# Recognizing a polar loop and helix on a heavy-metal-associated domain

A surface rich in polar side chains is hard to bind, because every group that gives up water needs a suitable partner in return. Here an antibody Fv faces such a surface on a heavy-metal-associated domain-containing protein from Candidatus Onthousia. All structures and outcomes come from computation rather than experiment.

Target: MKIKYNVSNMHCTGCENRIKNSLKMIKGVKSVLADYNTGEVIVELKNEKVSEKIKELLNNLEFPVTSEEIVK

Starting Fv: VH: QVQLQQSGPEDVKPGASVKISCKASGYSFDEYYGPSNWVKQSPGKGLEWLAHINVKGGAYYNPSLKSRATLTVDKSSSTVYLELRSLTSEDSSVYYCARVDRLYYAGAFAYWGQGTTVTVSS VL: DIVMTQTPSSLPVSLGDQASISCRSSQSLSLDGSNSALEWYLQKPGQSPKLLIYKASNLASGVPDRFSGSGSGTDFTLKISRVEAEDLGIYYCFQSYDSPKTFGAGTKLELK

Structure prediction before any mutation:
């Protein structure tokens, strides 16, 4: 499944890089896209349980999630 | 061909504000709309990055602006505005808008406006 | 802030010379194993800056192949294999890695 997270505080390609590298380390994450142009982080994940870990990590990296949606 | 057209030169007094526009043309708006950036070039000096605004209106400002700037976007006209307030002679510069093209150039400034000269004279 | 140190500040050349410009960053600009958030711009007299190279080594569309970029981490180089008159101007390196984004001080490529 894919979820799109809208985050704040992502301003640069280094921010994108930190998000991608950190989220890839979560068990059950298959792929990560991050784009500071939109503030969007798109993650392919095994199941919904992985989503809570993703949101927690984004908050701890100081990229708080403001909204999310399942990508059709 | 993508083009960025900036508003004309401004000659103002210290303490005034200016609002510079940057209009994109020559492409499908939604396809190439990336973060808009502003860059300052003072006479005889190099380039300084000032700020950007993303496609959702999220902006980030160089602290050197000391909260004197505001970026806004009008998506219907493909125009971004930079407002600079409380101007001093140190703000006399050429101001460039530049756009990122995320499709082809990652975070690089692929397109540049012609520049807007701001002169602050007492 | 990431400090970008560009050398030399002025580079006098004859047409047909090879030119080399160095840029060093105070922090790593690495994005992945092979990409860096490092760009090169050329500003010709009386003109806006123009993108030459993105991600340290990729030529922008329409840029002649006599231009090349190399480097990773904190050390980057722009080379021109055979300088032409249209190449004269001021070259800036730029880091797009972290905000505030920052330019080098510039290198003026000029005729001897």
């Amino acid at each position: 499944m894919k979820i799109k997270y809208n985050v704040s505080n992502m301003h640069c390609t280094g921010c994108e890089n930190r998000i991608k590298n950190s989220l890839k380390m979560i068990k059950g994450v298959k792929s990560v896209l991050a784009d500071y142009n939109t503030g969007e982080v798109i993650v392919e994940l095994k199941n919904e349980k992985v989503s809570e870990k993703i949101k927690e990590l984004l908050n701890n990296l100081e990229f708080p999630v403001t909204s999310e949606e399942i990508v059709k | 061909q993508v083009q960025l057209q900036q508003s004309g030169p401004e000659d103002v007094k210290p303490g005034a504000s200016v609002k510079i526009s940057c209009k994109a043309s020559g492409y499908s708006f939604d396809e190439y709309y990336g973060p808009s950036n502003w860059v300052k070039q003072s006479p005889g000096k190099g380039l300084e990055w000032l700020a950007h605004i993303n496609v959702k209106g999220g902006a980030y400002y160089n602290p050197s602006l000391k909260s004197r700037a505001t970026l806004t976007v009008d998506k219907s006209s493909s125009t971004v505005y930079l407002e600079l307030r409380s101007l001093t002679s140190e703000d006399s510069s050429v101001y460039y808008c530049a756009r990122v093209d995320r499709l082809y150039y990652a975070g690089a400034f692929a397109y540049w406006g012609q520049g807007t000269t701001v002169t602050v004279s007492s | 802030d990431i400090v970008m140190t560009q050398t030399p500040s002025s580079l006098p050349v004859s047409l047909g010379d090879q030119a080399s410009i160095s840029c060093r960053s105070s922090q790593s600009l690495s994005l992945d194993g092979s990409n860096s958030a490092l760009e090169w711009y050329l500003q010709k007299p009386g003109q806006s800056p123009k993108l030459l190279i993105y991600k340290a080594s990729n030529l922008a569309s329409g840029v002649p192949d006599r231009f090349s970029g190399s480097g990773s981490g904190t050390d980057f180089t722009l080379k021109i294999s055979r300088v032409e008159a249209e190449d004269l101007g001021i070259y800036y390196c730029f880091q797009s890695y972290d905000s505030p984004k920052t330019f080098g001080a510039g290198t003026k490529l000029e005729l001897k």

The site comprises the H11–C12 loop, the helix from T13 to K24, and the Y36–T38 loop with its flanking strands. Binder residues carry H: or L: for the heavy or light chain and are numbered sequentially along each; target residues have no prefix. Each step mutates the parent, the best design so far.

## The acidic patch and its surroundings

Step 1 combines R to G at position H:102 with D to Y at L:98. The arginine forms salt bridges with E16 and D35, while the aspartate grazes C12. Predicted binding is reduced, and no reliable pose emerges. Removing the acidic patch's counter-charge is a plausible cause.

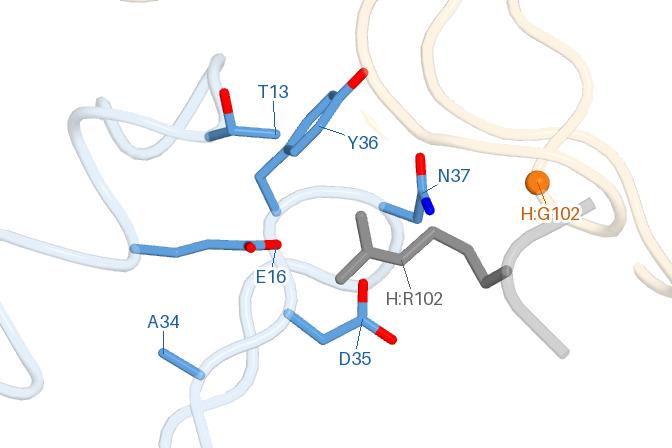
R to G at H:102 near E16 and D35, with the old side chain gray, the new orange and target residues blue. Throughout, dashed lines are the polar contacts of just the one model drawn; the text goes by what most predictions agree on, which may be fewer bonds.

Step 2 makes D to W at L:32 and A to V at L:37, where the original residues brush N17 and T13, respectively. The pair is predicted to destabilize the complex greatly. The variant cannot be placed confidently; added bulk may crowd the helix.

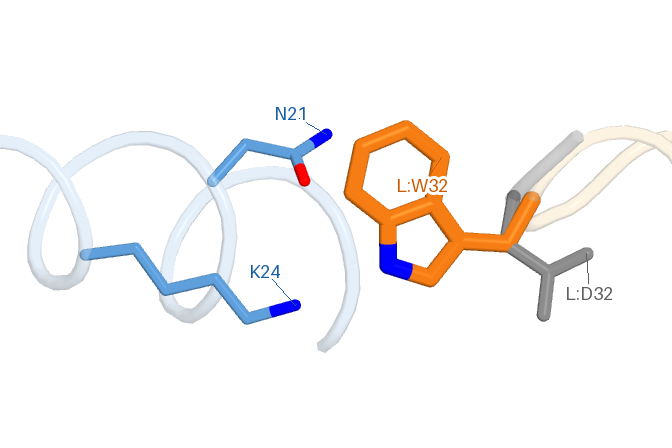
D to W at L:32, with N21 and K24.

Step 3 introduces R to N at H:102, G to F at H:107, A to L at L:37 and Y to R at L:97. Besides the arginine's salt bridges, this involves the glycine's light touch on T13 and Y36, the alanine's on T13, and the tyrosine's packing and backbone hydrogen bond with G14. The variant is a far poorer predicted binder. Its pose is uncertain, and lost charge cannot be separated from added bulk.

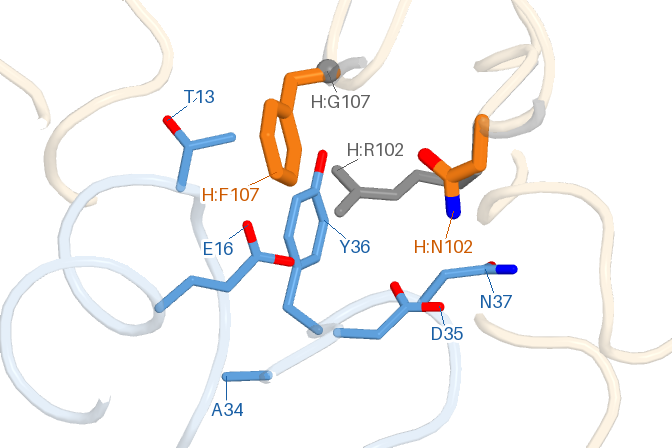
R to N at H:102 and G to F at H:107, overlaid on the parent's pose near T13, E16, D35 and Y36.

## The histidine loop and the neighboring strands

Step 4 pairs Y to E at H:60, whose ring rests against H11, with A to L at L:37, beside T13. Predicted binding is sharply reduced, with no dependable pose. Losing the ring may matter, although every enlargement of L:A37 so far also accompanies a large loss.

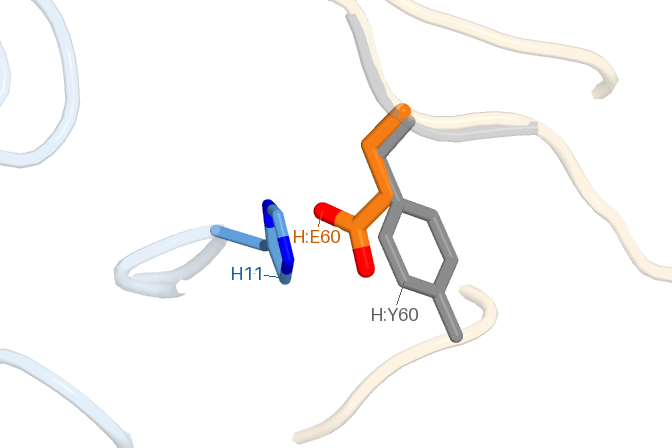
Y to E at H:60, overlaid on the parent's pose beside H11.

In step 5, G to S at H:107 accompanies S to V at L:99. The old residues lie loosely against T13 and Y36, and against H11 and C12, respectively. The mutations are predicted to stabilize the complex, and both are kept. H:S107 remains marginal, but L:V99 packs against H11. This nonpolar contact may outweigh the loss of a hydrogen bond from L:K101 to the H11 backbone.

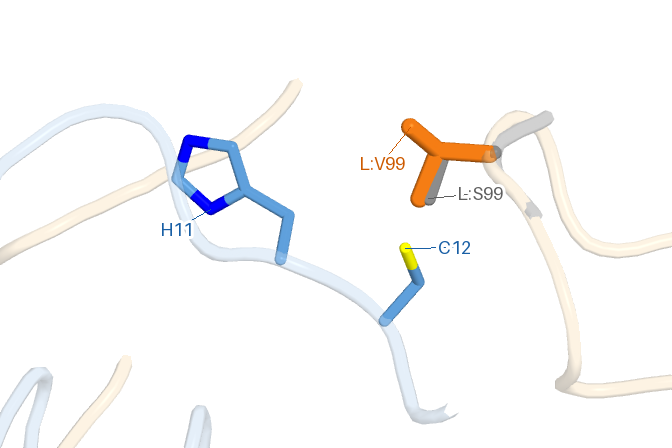
S to V at L:99, with H11 and C12.

Step 6 makes A to G at H:106, which has no lasting target contact, and S to D at L:96, whose backbone hydrogen-bonds to T13. Predicted binding is improved, giving a new parent. H:G106 stays clear of the target, while L:D96 bonds to both the backbone and side chain of T13. H:S107 also gains a bond to T13 and packs against Y36, and L:D32 bonds to N21. Aspartate probably suits the start of a helix, where backbone NH groups need acceptors.

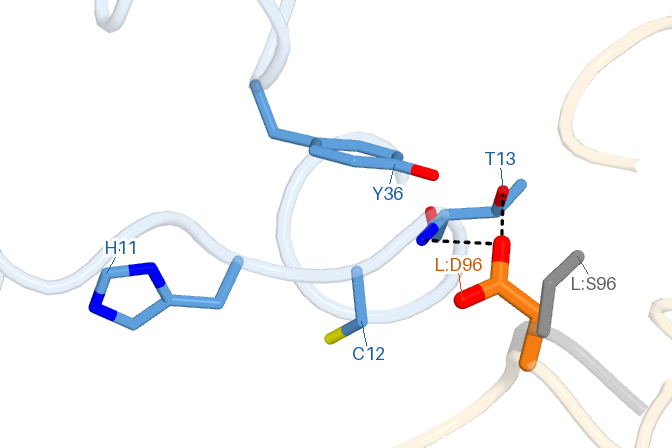
S to D at L:96, with H11, C12, T13 and Y36.

Step 7 joins K to N at H:56 with V to S at L:99. The lysine lies along T38 and pairs with E40; the valine covers H11. The variant is predicted to bind much more weakly and has no convincing pose. Since earlier designs dock with serine at L:99, suspicion falls mainly on the lost positive charge.

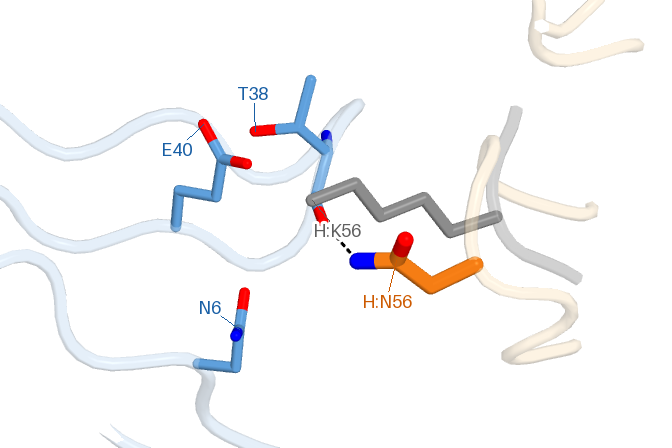
K to N at H:56, with N6, T38 and E40.

## Between the helix and the tyrosine loop

Step 8 brings D to I at H:30, G to Y at H:34, S to N at H:107 and D to E at L:96. The first two residues skim N37, the serine bonds to T13 and Y36, and the aspartate grips T13. The result is a better predicted binder, and all four mutations carry forward.

H:I30 and H:Y34 make no persistent contact, and L:E96 holds T13 less extensively. H:N107, however, bonds to T13, E16 and N37 while packing against Y36. Its amide both donates and accepts hydrogen bonds, so bridging helix and loop may explain the gain. H:K56 and H:R102 add bonds to the T38 and A34 backbones, though some heavy-chain packing disappears.

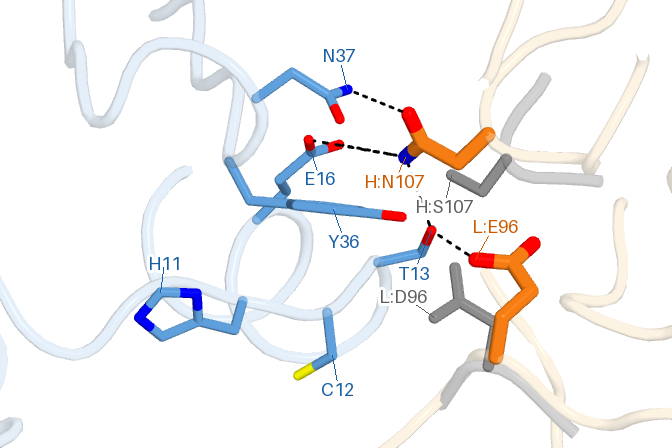
D to E at L:96 and S to N at H:107, with T13, E16, Y36 and N37.

Step 9 tests Y to H at H:60, against H11, and D to Y at L:32, which now bonds to N17 and N21 and pairs with K24. The complex is predicted to be destabilized. The histidine still packs against H11, but L:Y32 retains only the backbone bond to N17. The missing polar contacts are the likelier cost.

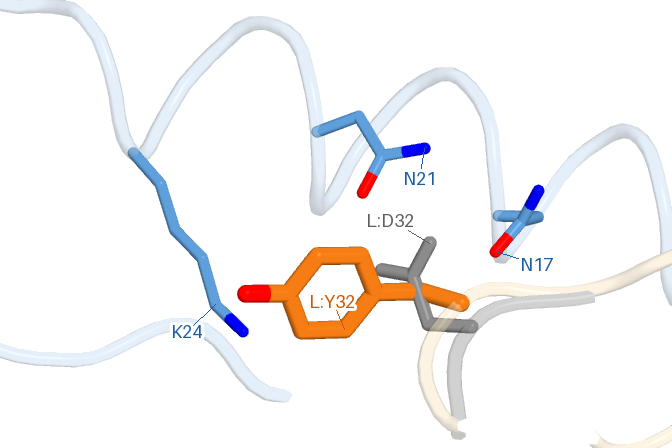
D to Y at L:32, with N17, N21 and K24.

Step 10 enlarges two valines, with V to M at H:55 and V to F at H:100. The first bonds backbone to backbone with N37 and packs against T38; the second grazes Y36 and N37. Predicted binding is reduced. Both replacements pack against N37, and the light chain gains contacts with Y36 and R18. Yet H:R102 loses E16 and A34, and H:K56 loses its bond to T38, suggesting that bulk displaces these anchors.

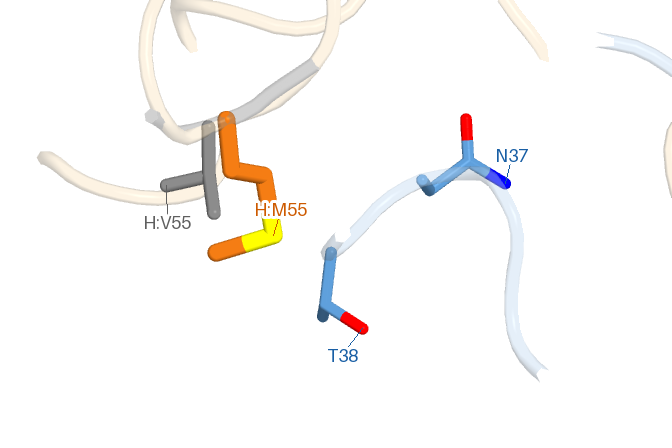
V to M at H:55, with N37 and T38.

Step 11 makes V to T at H:100, at the edge of Y36 and N37, and E to N at L:96, which bonds to T13. This variant is predicted to bind more weakly. H:T100 bonds to N37 and L:N96 engages C12, T13, G14 and Y36, while H:N107 loses E16. The contacts do not readily explain the decline, though the loss of charge at L:96 may contribute.

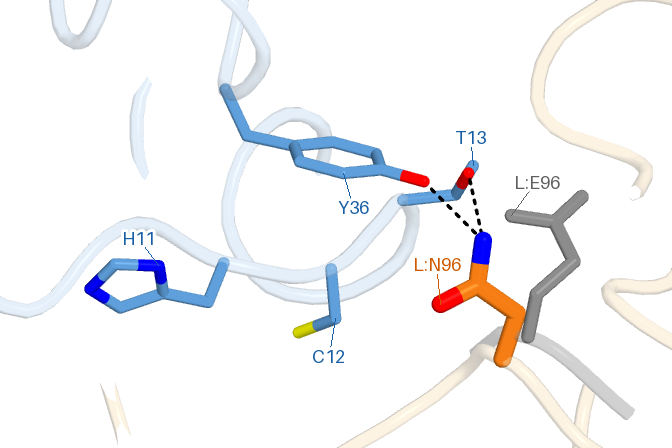
E to N at L:96, with H11, C12, T13 and Y36.

## The first turns of the helix

Step 12 changes only E to D at L:96, shortening the side chain that bonds to T13. The variant is predicted to bind more tightly and becomes the parent. Aspartate packs against C12 and T13, restores the side-chain bond to the T13 backbone and adds a backbone bond with G14. With charge unchanged, the shorter reach apparently fits better. The gain in step 8 therefore probably came from its heavy-chain mutations.

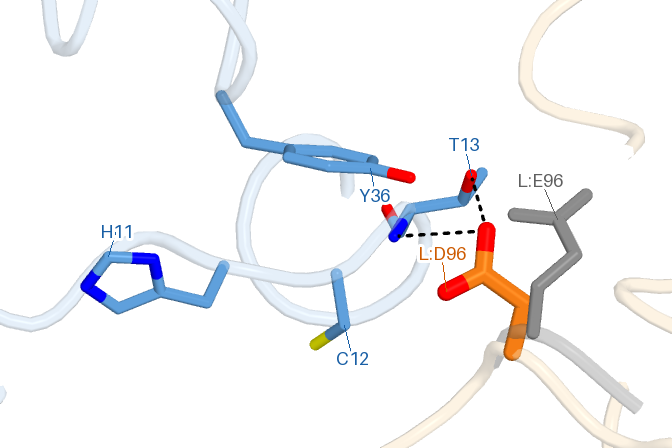
E to D at L:96, with H11, C12, T13 and Y36.

Step 13 is D to S at L:98, where the aspartate now forms a salt bridge with R18. Predicted binding is essentially unchanged, and the parent stays. Serine only brushes C12 and R18, so the bridge may barely repay the cost of shedding water.

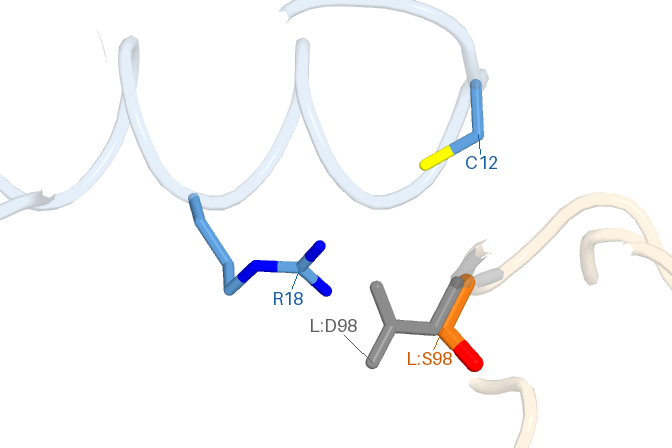
D to S at L:98, with C12 and R18.

Step 14 combines Y to F at H:32, which skims N37, with N to E at H:107, the link between T13, E16 and N37. A far poorer predicted binder results. H:F32 makes no steady contact. H:E107 packs against T13 and Y36 and bonds to Y36, but forfeits the amide's hydrogen bonds. H:R102 also loses its bond to A34, and H:H52 its bond to H11. A carboxylate near E16 probably meets repulsion.

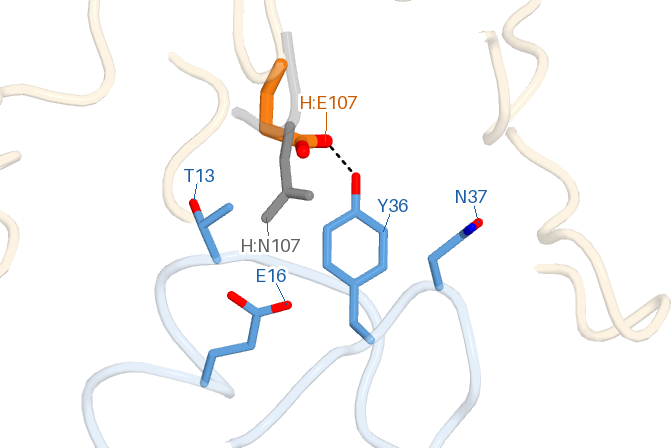
N to E at H:107, with T13, E16, Y36 and N37.

Step 15 makes D to G at both L:96, which holds C12 through G14, and L:98, the partner of R18. The pair is predicted to destabilize the complex strongly. L:G96 keeps just a backbone bond to T13, and L:G98 grazes C12. Given that L:98 tolerates serine, the loss at L:96 likely dominates, though two glycines may also loosen the loop.

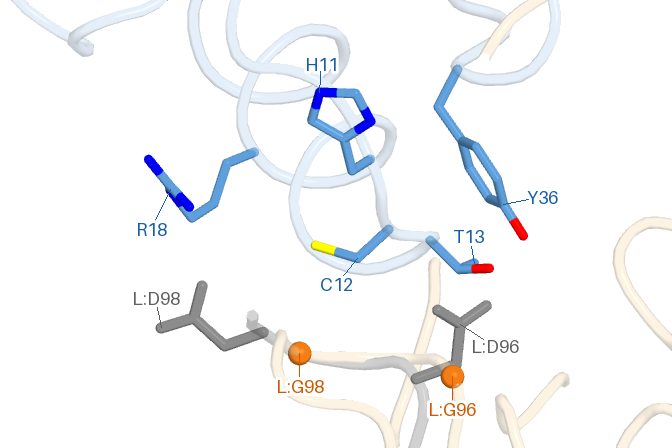
D to G at L:96 and L:98, with C12, T13 and R18.

Step 16 makes D to Y at L:98 alone, again replacing the partner of R18. Predicted binding is about the same, and the mutation is not kept. The ring packs against R18, perhaps offsetting the lost bridge. This tolerance points to H:102 as the cause in step 1, albeit in a different parent.

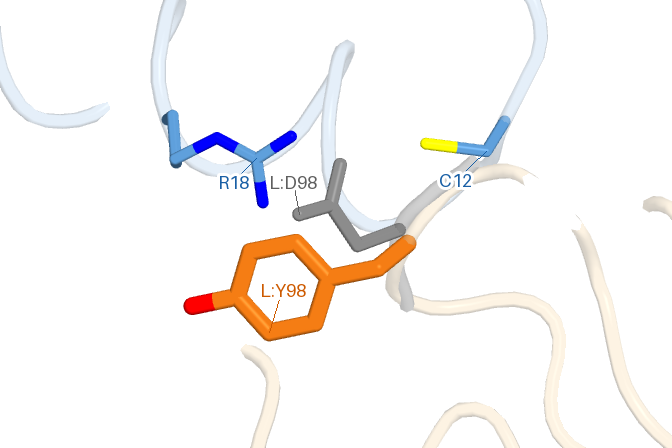
D to Y at L:98, with C12 and R18.

## What the site asks of a binder

The best design is that of step 12, a far better predicted binder than the start, with a confidently modelled interface. It carries H:I30, H:Y34, H:G106, H:N107, L:D96 and L:V99.

Final Fv: VH: QVQLQQSGPEDVKPGASVKISCKASGYSFIEYYYPSNWVKQSPGKGLEWLAHINVKGGAYYNPSLKSRATLTVDKSSSTVYLELRSLTSEDSSVYYCARVDRLYYGNAFAYWGQGTTVTVSS VL: DIVMTQTPSSLPVSLGDQASISCRSSQSLSLDGSNSALEWYLQKPGQSPKLLIYKASNLASGVPDRFSGSGSGTDFTLKISRVEAEDLGIYYCFQDYDVPKTFGAGTKLELK

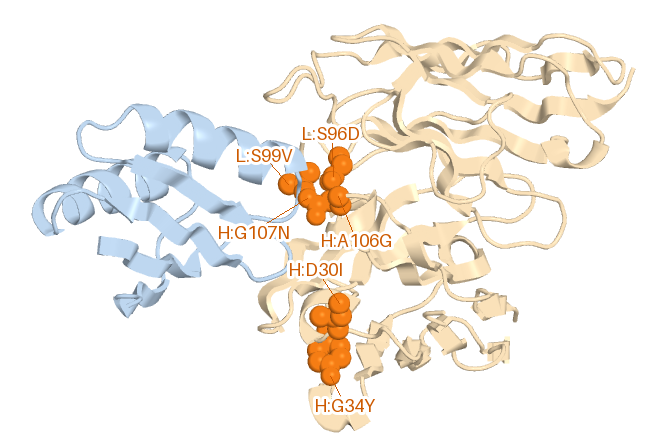
The final complex, with the target pale blue, the binder pale orange and side chains that differ from the start as orange spheres.

The predictions most clearly favor a short carboxylate at L:96, against T13 at the start of the helix. Evidence from combined mutations supports a neutral amide at H:107 linking T13, E16 and N37, arginine at H:102 for E16 and D35, lysine at H:56 for E40, and aspartate at L:32 for N21 and K24. Around H11, the favored designs place tyrosine at H:60 and valine at L:99. Position L:98 accepts aspartate, serine or tyrosine.

The predictions argue against removing the anchoring charges, placing an acid at H:107 beside E16, or adding bulk at L:37 or at H:55 and H:100 together.